# A nanobody against a winged helix DNA-binding domain

The target is a winged helix DNA-binding domain-containing protein from the Terrabacteria group.

Target sequence: MNARDLTDVDRTIHAPARLMIMTILKGADVDFVYLLRETGLSKGNLATHLAKLEASGYVGVHKEGRGTLSKTTYRMTGAGQAAFARYREQLQRIVDSTAPRGRLEPG

Starting nanobody, numbered sequentially along the chain: QVQLVESGGGLVQAGGSLRLSCAASGISVSDYIMAWYRQDPGKQRALVARIFAAGPTEYDDSVKGRFTISRDNAKNTVHLQMNSLKPEDTAVYYCNAKLGFLSPDYWGQGTQVTVSS

Co-folded model of the target and the binder:
Amino acid sequence: MNARDLTDVDRTIHAPARLMIMTILKGADVDFVYLLRETGLSKGNLATHLAKLEASGYVGVHKEGRGTLSKTTYRMTGAGQAAFARYREQLQRIVDSTAPRGRLEPG
Amino acid sequence: QVQLVESGGGLVQAGGSLRLSCAASGISVSDYIMAWYRQDPGKQRALVARIFAAGPTEYDDSVKGRFTISRDNAKNTVHLQMNSLKPEDTAVYYCNAKLGFLSPDYWGQGTQVTVSS
């Protein structure tokens, strides 16, 4: 592992706000208000981070119901799930590269 | 001001190829969902191909294997390579840019593609 490998992490995911959002969406499809509460972000900041995740193709928006009572939810897409899995693997390699010599720590 | 300017349309014989280009200003194509839509007379615009900022692409089933969407970040352009063209591909093609659900769409003025038998 050389230092350049450590800079190949997905920068769309590797940001505190977007990592929080992806982690929440890994567990459930949720609406904007839930994300606002759970992340503690301002409305504008959350909307900006969601837009970046949507533009990347990692998060999708799904409308349920119809008429005046439609409900909008956010979900992690298949591409998002794959990217998050790759991100986790890359992060694990970074963690392993900092481990003390002569020892292996199980996950 | 966001501007999307399409070029590369024209008249081509069936089986031929065209390459559509979309030059963007006011946005970076590397940050947006970029897409090509088509509009047939009397119908709503329909998605043809989409490329997400992280690289994933989506295609309408009728164009899979024949059309390829690509992005050139250095030139701030998006392209649609259209191969094995059929008369049914005749339509006005529009470039589209969108950041996310709560963000506005941006549209070009369209370019005509006509495929003759």

All structures and binding effects described here are computed, not measured.

## CDR3 and CDR1

Step 1 is G100S, in CDR3, where the binder's Gly100 grazes the target's Ala51 and Glu54. The binder with G100S is predicted to bind less avidly than the starting design. It has no reliable placement on the target, so its contacts cannot be read. Glycine may be needed here for its small size or its backbone freedom, and it stays.

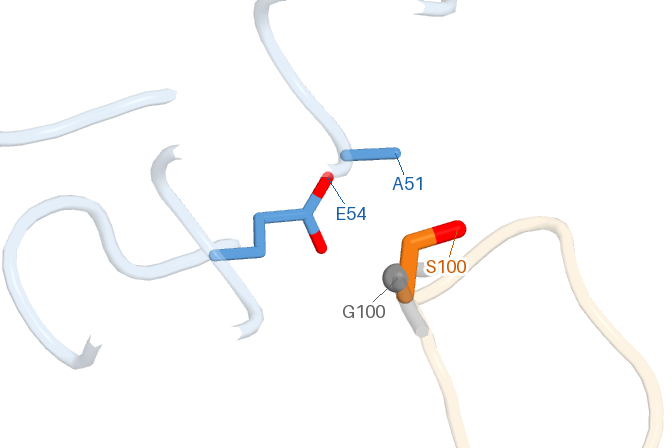
G100S beside the target's Ala51 and Glu54, with the old side chain in gray, the new one in orange and target residues in blue. Each close-up shows one of several predicted models, with close polar atoms joined by dashes; the description keeps to bonds found in a majority of the models.

Step 2 evaluates K98R, at a CDR3 lysine that has no steady contact with the target. The computed call is unfavorable, and the binding arrangement becomes uncertain. Arginine keeps the positive charge, and the contacts do not explain the loss. Lys98 is kept.

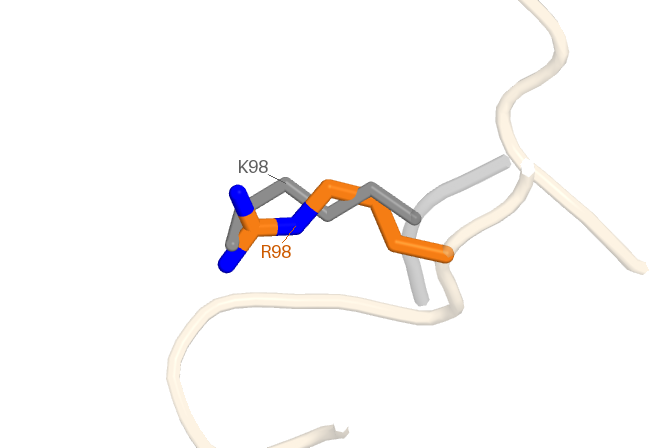
K98R, with no target residue close enough to be drawn.

Step 3 is Y32P in CDR1, where the binder's Tyr32 only brushes the target's Ala55. Engineered into the starting design, the change is predicted to loosen binding greatly, and no dependable complex emerges. So light a contact is unlikely to account for that. Proline restricts the backbone and removes an aromatic ring, either of which could disturb the loop. Tyr32 stays.

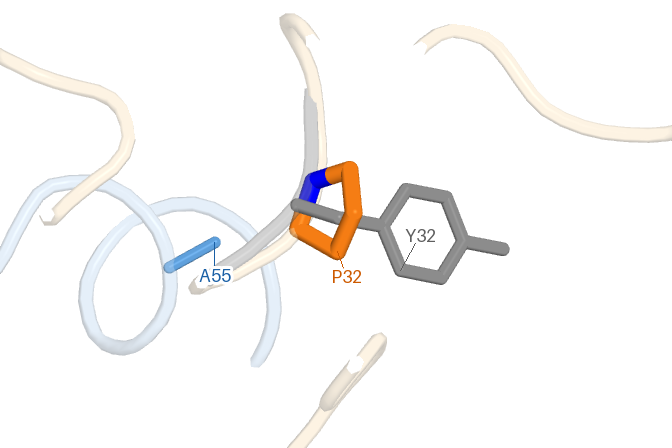
Y32P laid onto the earlier design's pose, near the target's Ala55.

Step 4 moves one residue along to I33L. The binder's Ile33 rests against the target's Ala55, in a helix. With I33L in place, predicted binding stays about level. Leucine meets Ala55 only lightly, while the binder's Ala53 now packs against that residue and its Phe101 reaches the target's Lys63. These gains may offset the loss, or close packing from position 33 may matter little. The change is not adopted.

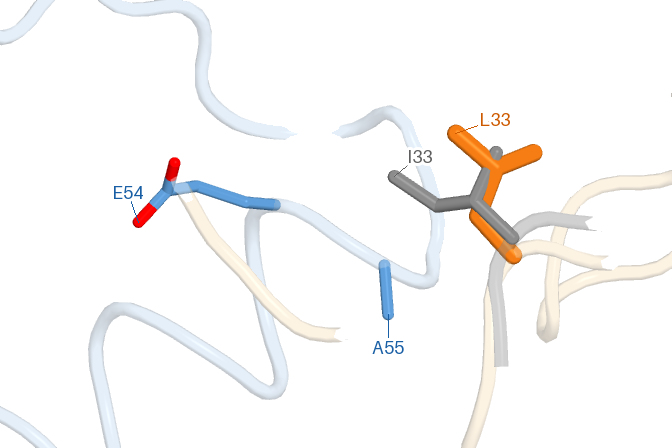
I33L beside the target's Glu54 and Ala55.

Step 5 assesses L99A in CDR3. The binder's Leu99 lies against the target's Ala51 and makes a backbone-to-backbone hydrogen bond with the target's Ala55. The variant underperforms the starting design in the prediction, and its position on the target is unclear. Alanine could make the same backbone bond, so the likely loss is the leucine side chain, which covers a small nonpolar patch and may steady that bond. Leu99 remains.

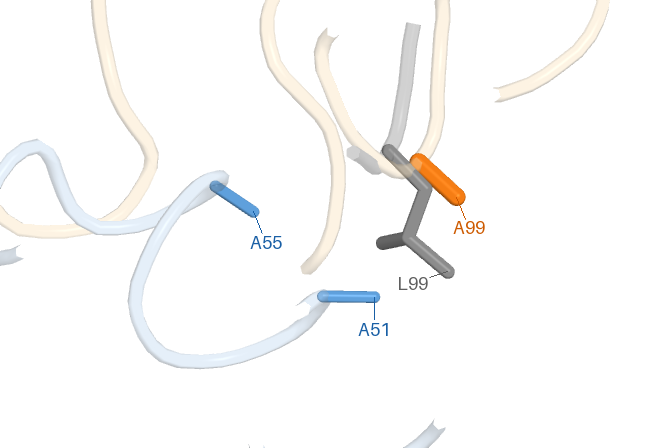
L99A with the target's Ala51 and Ala55.

## CDR2 and CDR3 along the target's helix

Step 6 is F52M in CDR2. The binder's Phe52 spreads over the target's Ala55, Ser56 and Gly57, where the helix gives way to a loop. The binder with F52M is expected to fall short of the starting design, and it cannot be placed with confidence. These small target residues leave their backbone accessible, and a flat, rigid ring probably covers it better than a flexible methionine. Phe52 is retained.

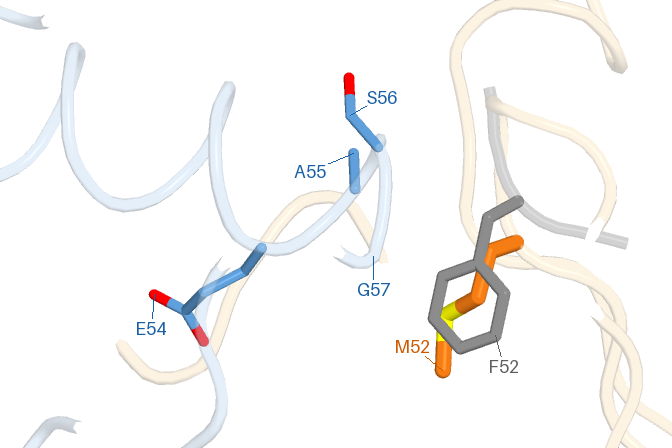
F52M against the target's Glu54, Ala55, Ser56 and Gly57.

Step 7 is L102V in CDR3, where the binder's Leu102 makes glancing contact with the target's Ala47 and Tyr74. The variant should bind less avidly than the starting design, according to the prediction, and has no well-defined pose. Valine is shorter and branches next to the backbone, so it may lose what little reach leucine has or alter the loop. The change is dropped.

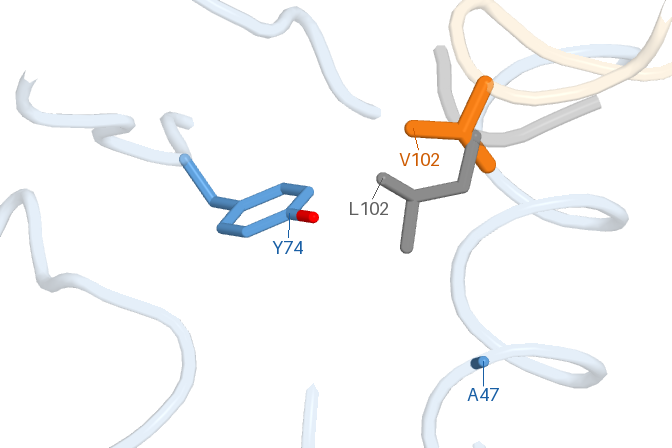
L102V near the target's Ala47 and Tyr74.

Step 8 evaluates G100M, at the binder glycine that skims the target's Ala51 and Glu54. The predicted effect is unfavorable, again without a trustworthy complex. A long nonpolar side chain fails to improve on glycine, just as a small polar one did, which suggests a limit of space or backbone shape. The starting design remains the best so far.

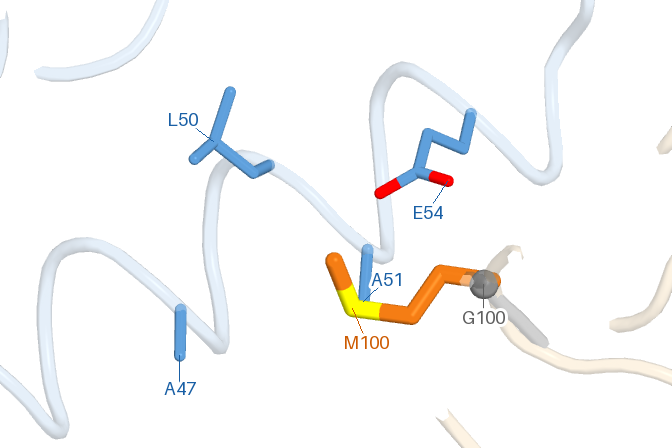
G100M laid onto the earlier design's pose, with the target's Ala47, Leu50, Ala51 and Glu54.

Step 9 is A53L in CDR2. The backbone of the binder's Ala53 hydrogen bonds to that of the target's Ala55. Introducing leucine loosens predicted binding sharply and leaves the docking unresolved. A bond between backbones requires the chains to come close, and a bulky side chain plausibly holds them apart. The change is set aside.

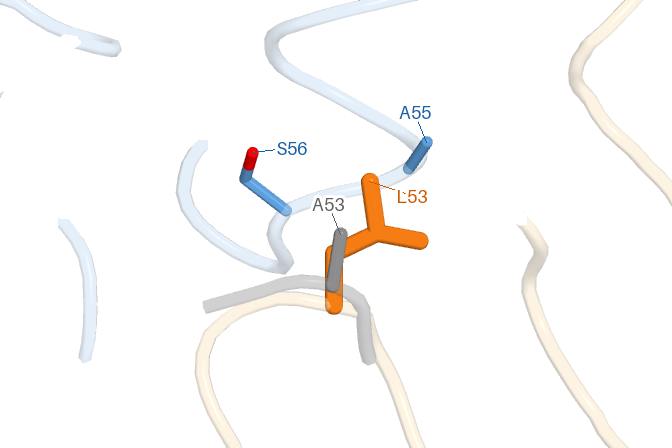
A53L beside the target's Ala55 and Ser56.

Step 10 is G100R, again where the binder passes the target's Ala51 and Glu54. With arginine in place, computed binding falls steeply, and no convincing pose is found. A salt bridge to Glu54 might look possible, but any such attraction seems outweighed by the difficulty of fitting a long side chain against the helix. Gly100 stays.

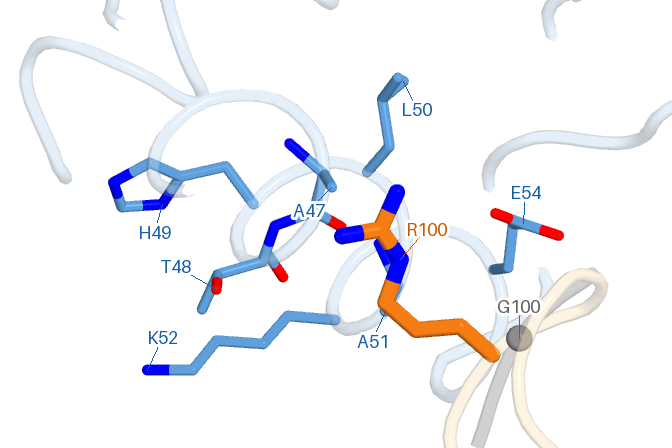
G100R laid onto the earlier design's pose, with the target's Ala47 through Lys52 and Glu54.

## The target's strands and helix ends

Step 11 assesses L102Y, at the CDR3 leucine that lightly meets the target's Ala47 and Tyr74. The variant is predicted to outperform the starting design. Tyr102 both packs against and hydrogen bonds to the target's Thr72, on a strand. A longer side chain with a polar tip appears to reach a partner that leucine and valine cannot. L102Y is carried forward in the best design so far.

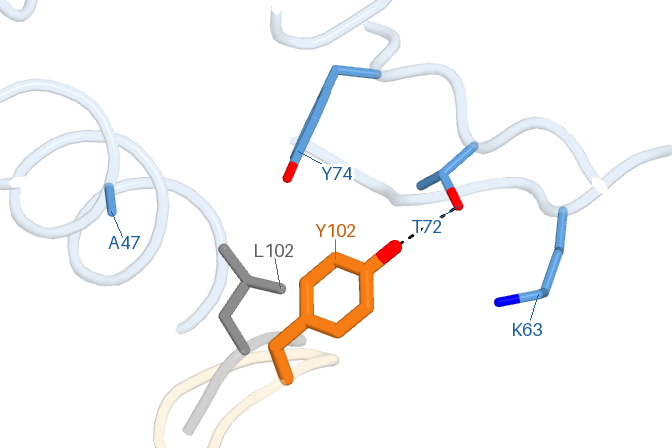
L102Y among the target's Ala47, Lys63, Thr72 and Tyr74.

Step 12 is A53S, at the CDR2 alanine that shares a backbone hydrogen bond with the target's Ala55. The binder with A53S is predicted to outbind the best design so far. Ser53 keeps that bond and adds hydrogen bonds to the backbone of the target's Ala55 and Ser56, while the binder's Phe101 picks up contact with the target's Lys63. The end of a helix exposes carbonyl groups that lack partners within it. Serine can probably satisfy them while remaining small enough to fit, unlike leucine. A53S is carried forward with L102Y.

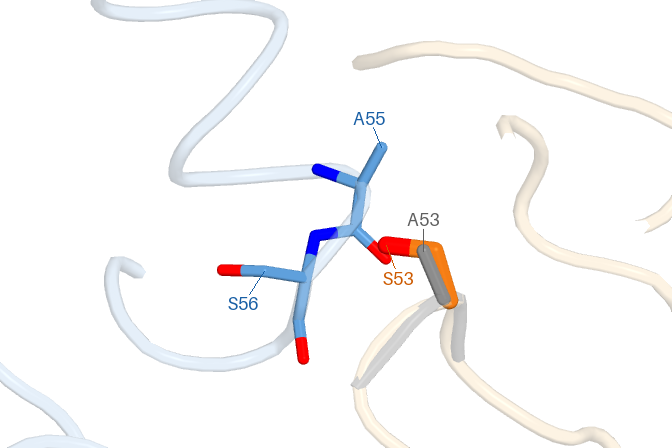
A53S with the target's Ala55 and Ser56.

Step 13 is F101I in CDR3. The binder's Phe101 hydrogen bonds through its backbone to the target's Glu54 and leans on the strand residues Val61 and Lys63. The modelled variant should bind about as avidly as the best design so far. Isoleucine keeps the Glu54 bond and the Val61 packing but loses Lys63. This suggests that the Lys63 contact is dispensable and the ring is not essential. Phe101 is left as it is.

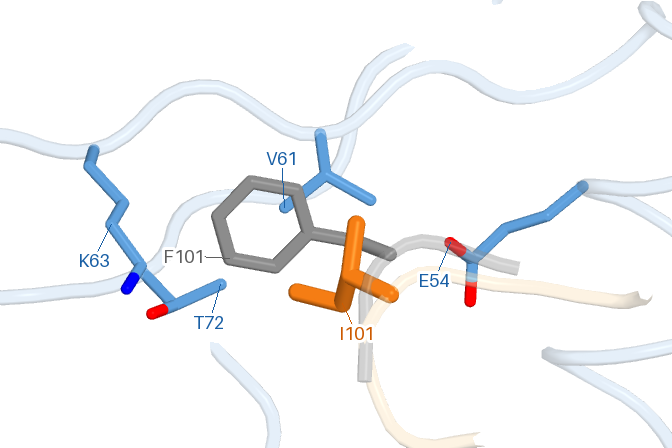
F101I with the target's Glu54, Val61, Lys63 and Thr72.

Step 14 evaluates P56D in CDR2, where the binder's Pro56 sits against the target's Ala79, in another helix. The computed call is neutral. Aspartate retains only a faint contact with Ala79. Since lighter packing and a new charge make little difference, this is probably a tolerant edge of the interface. Pro56 is kept.

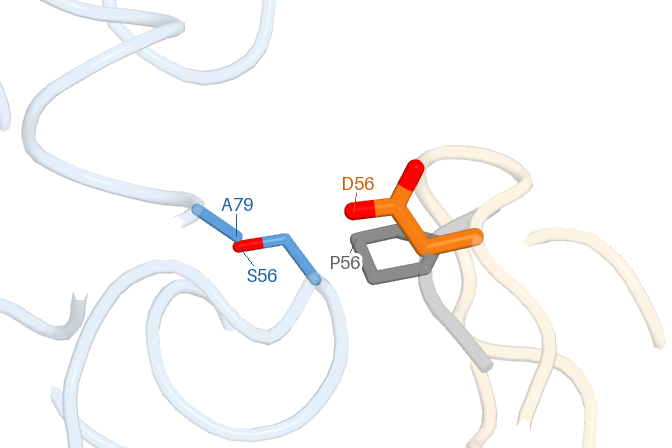
P56D near the target's Ser56 and Ala79.

## The loops around the target's Ala51 and Ala55

Step 15 is I33A, at the CDR1 isoleucine that presses on the target's Ala55. Engineered into the best design so far, the change tightens predicted binding. Ala33 has only slight contact with Ala55, and no new interaction explains the gain. Leucine also lightened this contact, with no net effect, so a possible reading is that the packing is expendable and a much smaller residue lets neighboring loops settle. I33A joins A53S and L102Y.

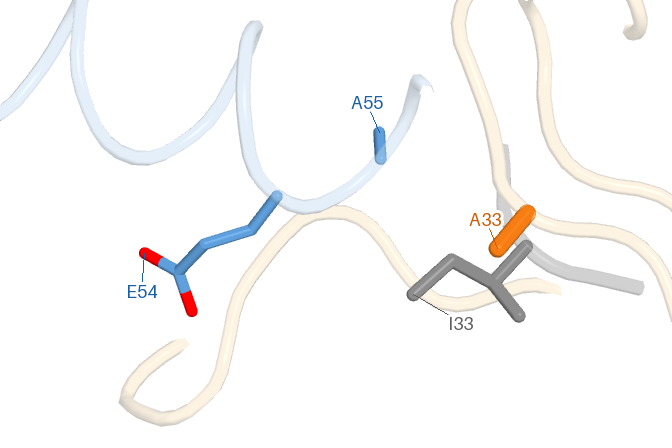
I33A beside the target's Glu54 and Ala55.

Step 16 is F52L, at the CDR2 ring that covers the target's Ala55, Ser56 and Gly57. With F52L in place, predicted binding falls. Leucine only skims this stretch, and a new contact between the binder's Leu99 and the target's Lys52 does not make up for it. Taken with methionine, this suggests that a broad, flat side chain matters beyond hydrophobicity alone. Phe52 stays.

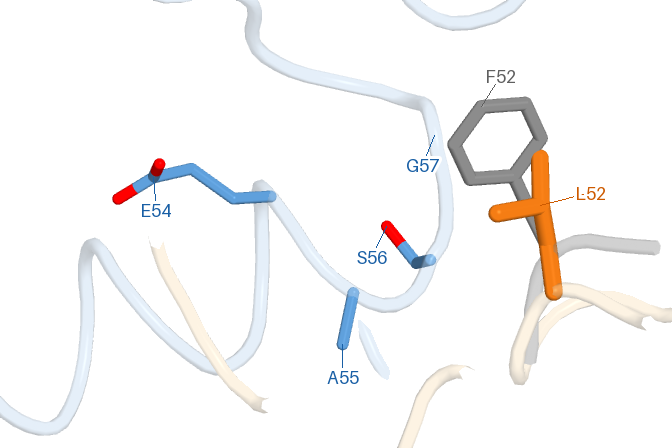
F52L against the target's Glu54, Ala55, Ser56 and Gly57.

Step 17 assesses Y32I, at the CDR1 tyrosine that grazes the target's Ala55. The variant is computed to underperform the best design so far. Isoleucine makes the same light contact, but CDR3 engages differently: the binder's Phe101 gains the target's Thr72, and its Leu99 loses the backbone hydrogen bond to Ala55. Tyr32 may therefore help position the loops, which would also fit the proline result. It is retained.

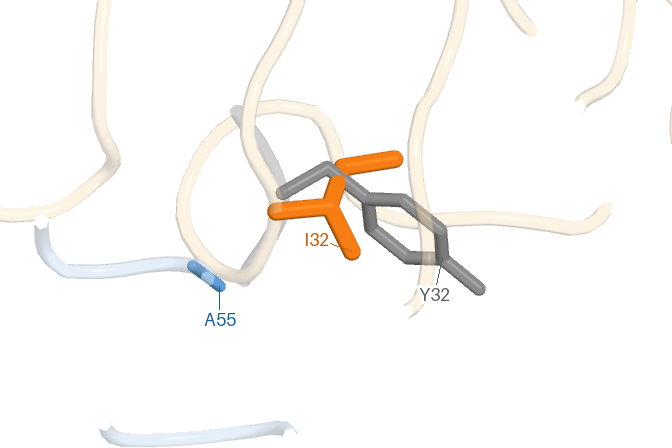
Y32I near the target's Ala55.

Step 18 is G100F, at the CDR3 glycine just touching the target's Ala51 and Glu54. The binder with G100F is predicted to fall far behind the best design so far, and no credible complex results. Every replacement tried here loses ground, and the bulkiest, arginine and phenylalanine, lose most. That pattern is consistent with crowding against the helix. Gly100 is kept.

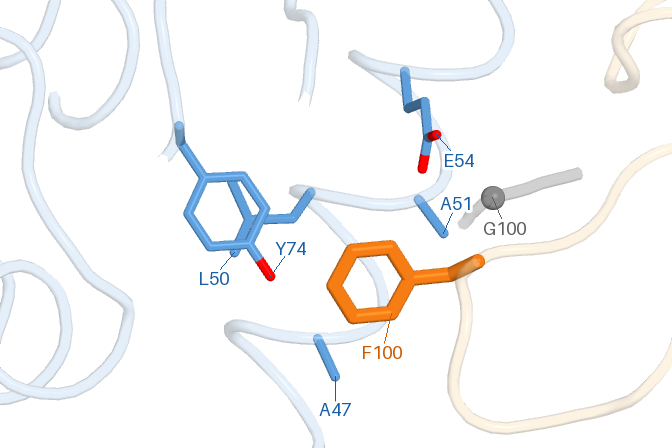
G100F with the target's Ala47, Leu50, Ala51, Glu54 and Tyr74.

Step 19 is D31S in CDR1, where the binder's Asp31 has a marginal contact with the target's Ala55. The variant is expected to bind about as avidly as the best design so far. Serine keeps the same faint contact, so the negative charge appears to contribute little. The change is not adopted.

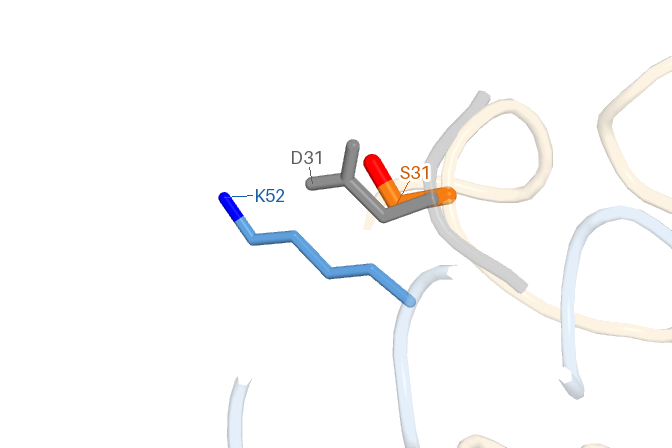
D31S near the target's Lys52.

## What the target asks of a binder

The best design overall carries I33A, A53S and L102Y. It is predicted to bind far better than the starting design, although its modelled interface is only moderately certain.

Final sequence: QVQLVESGGGLVQAGGSLRLSCAASGISVSDYAMAWYRQDPGKQRALVARIFSAGPTEYDDSVKGRFTISRDNAKNTVHLQMNSLKPEDTAVYYCNAKLGFYSPDYWGQGTQVTVSS

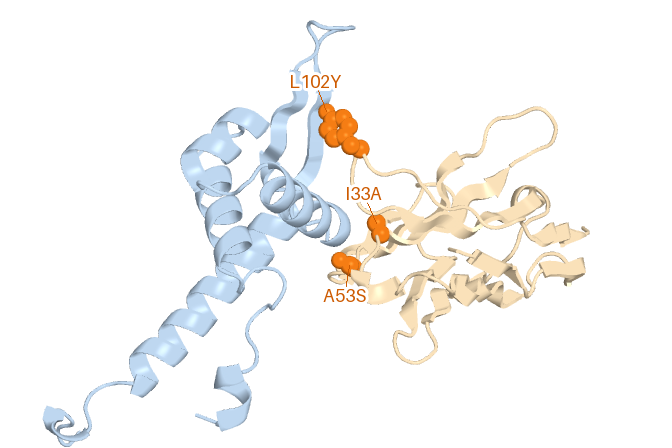
The whole final complex, with the target in pale blue, the binder in pale orange and the side chains that differ from the start as orange spheres.

The predictions favor a binder that grips the target's helix end around Ala55 with both CDR2 and CDR3. In CDR2, they favor an aromatic ring at position 52 to cover the target's Ala55 through Gly57, and a small hydrogen bond donor at 53 to engage the backbone there. The binder's Ala54, never varied, lies against the target's Ser56 and Tyr58.

In CDR3, they favor leucine at 99, against the target's Ala51 and bonded to the Ala55 backbone, followed by glycine at 100. Position 101 bonds to the target's Glu54 through its backbone and accepts phenylalanine or isoleucine against Val61. Tyrosine is preferred at 102, although its bond to the target's Thr72 is not among the main contacts of the final model and is less certain.

Around this core, the predictions favor alanine at binder position 33 and keeping Tyr32 and Lys98, while positions 31 and 56 tolerate the changes tried. They weigh against shortening the binder's residues 99 or 102 or removing the ring at 52, and most strongly against proline at 32 and bulk at 53 or 100.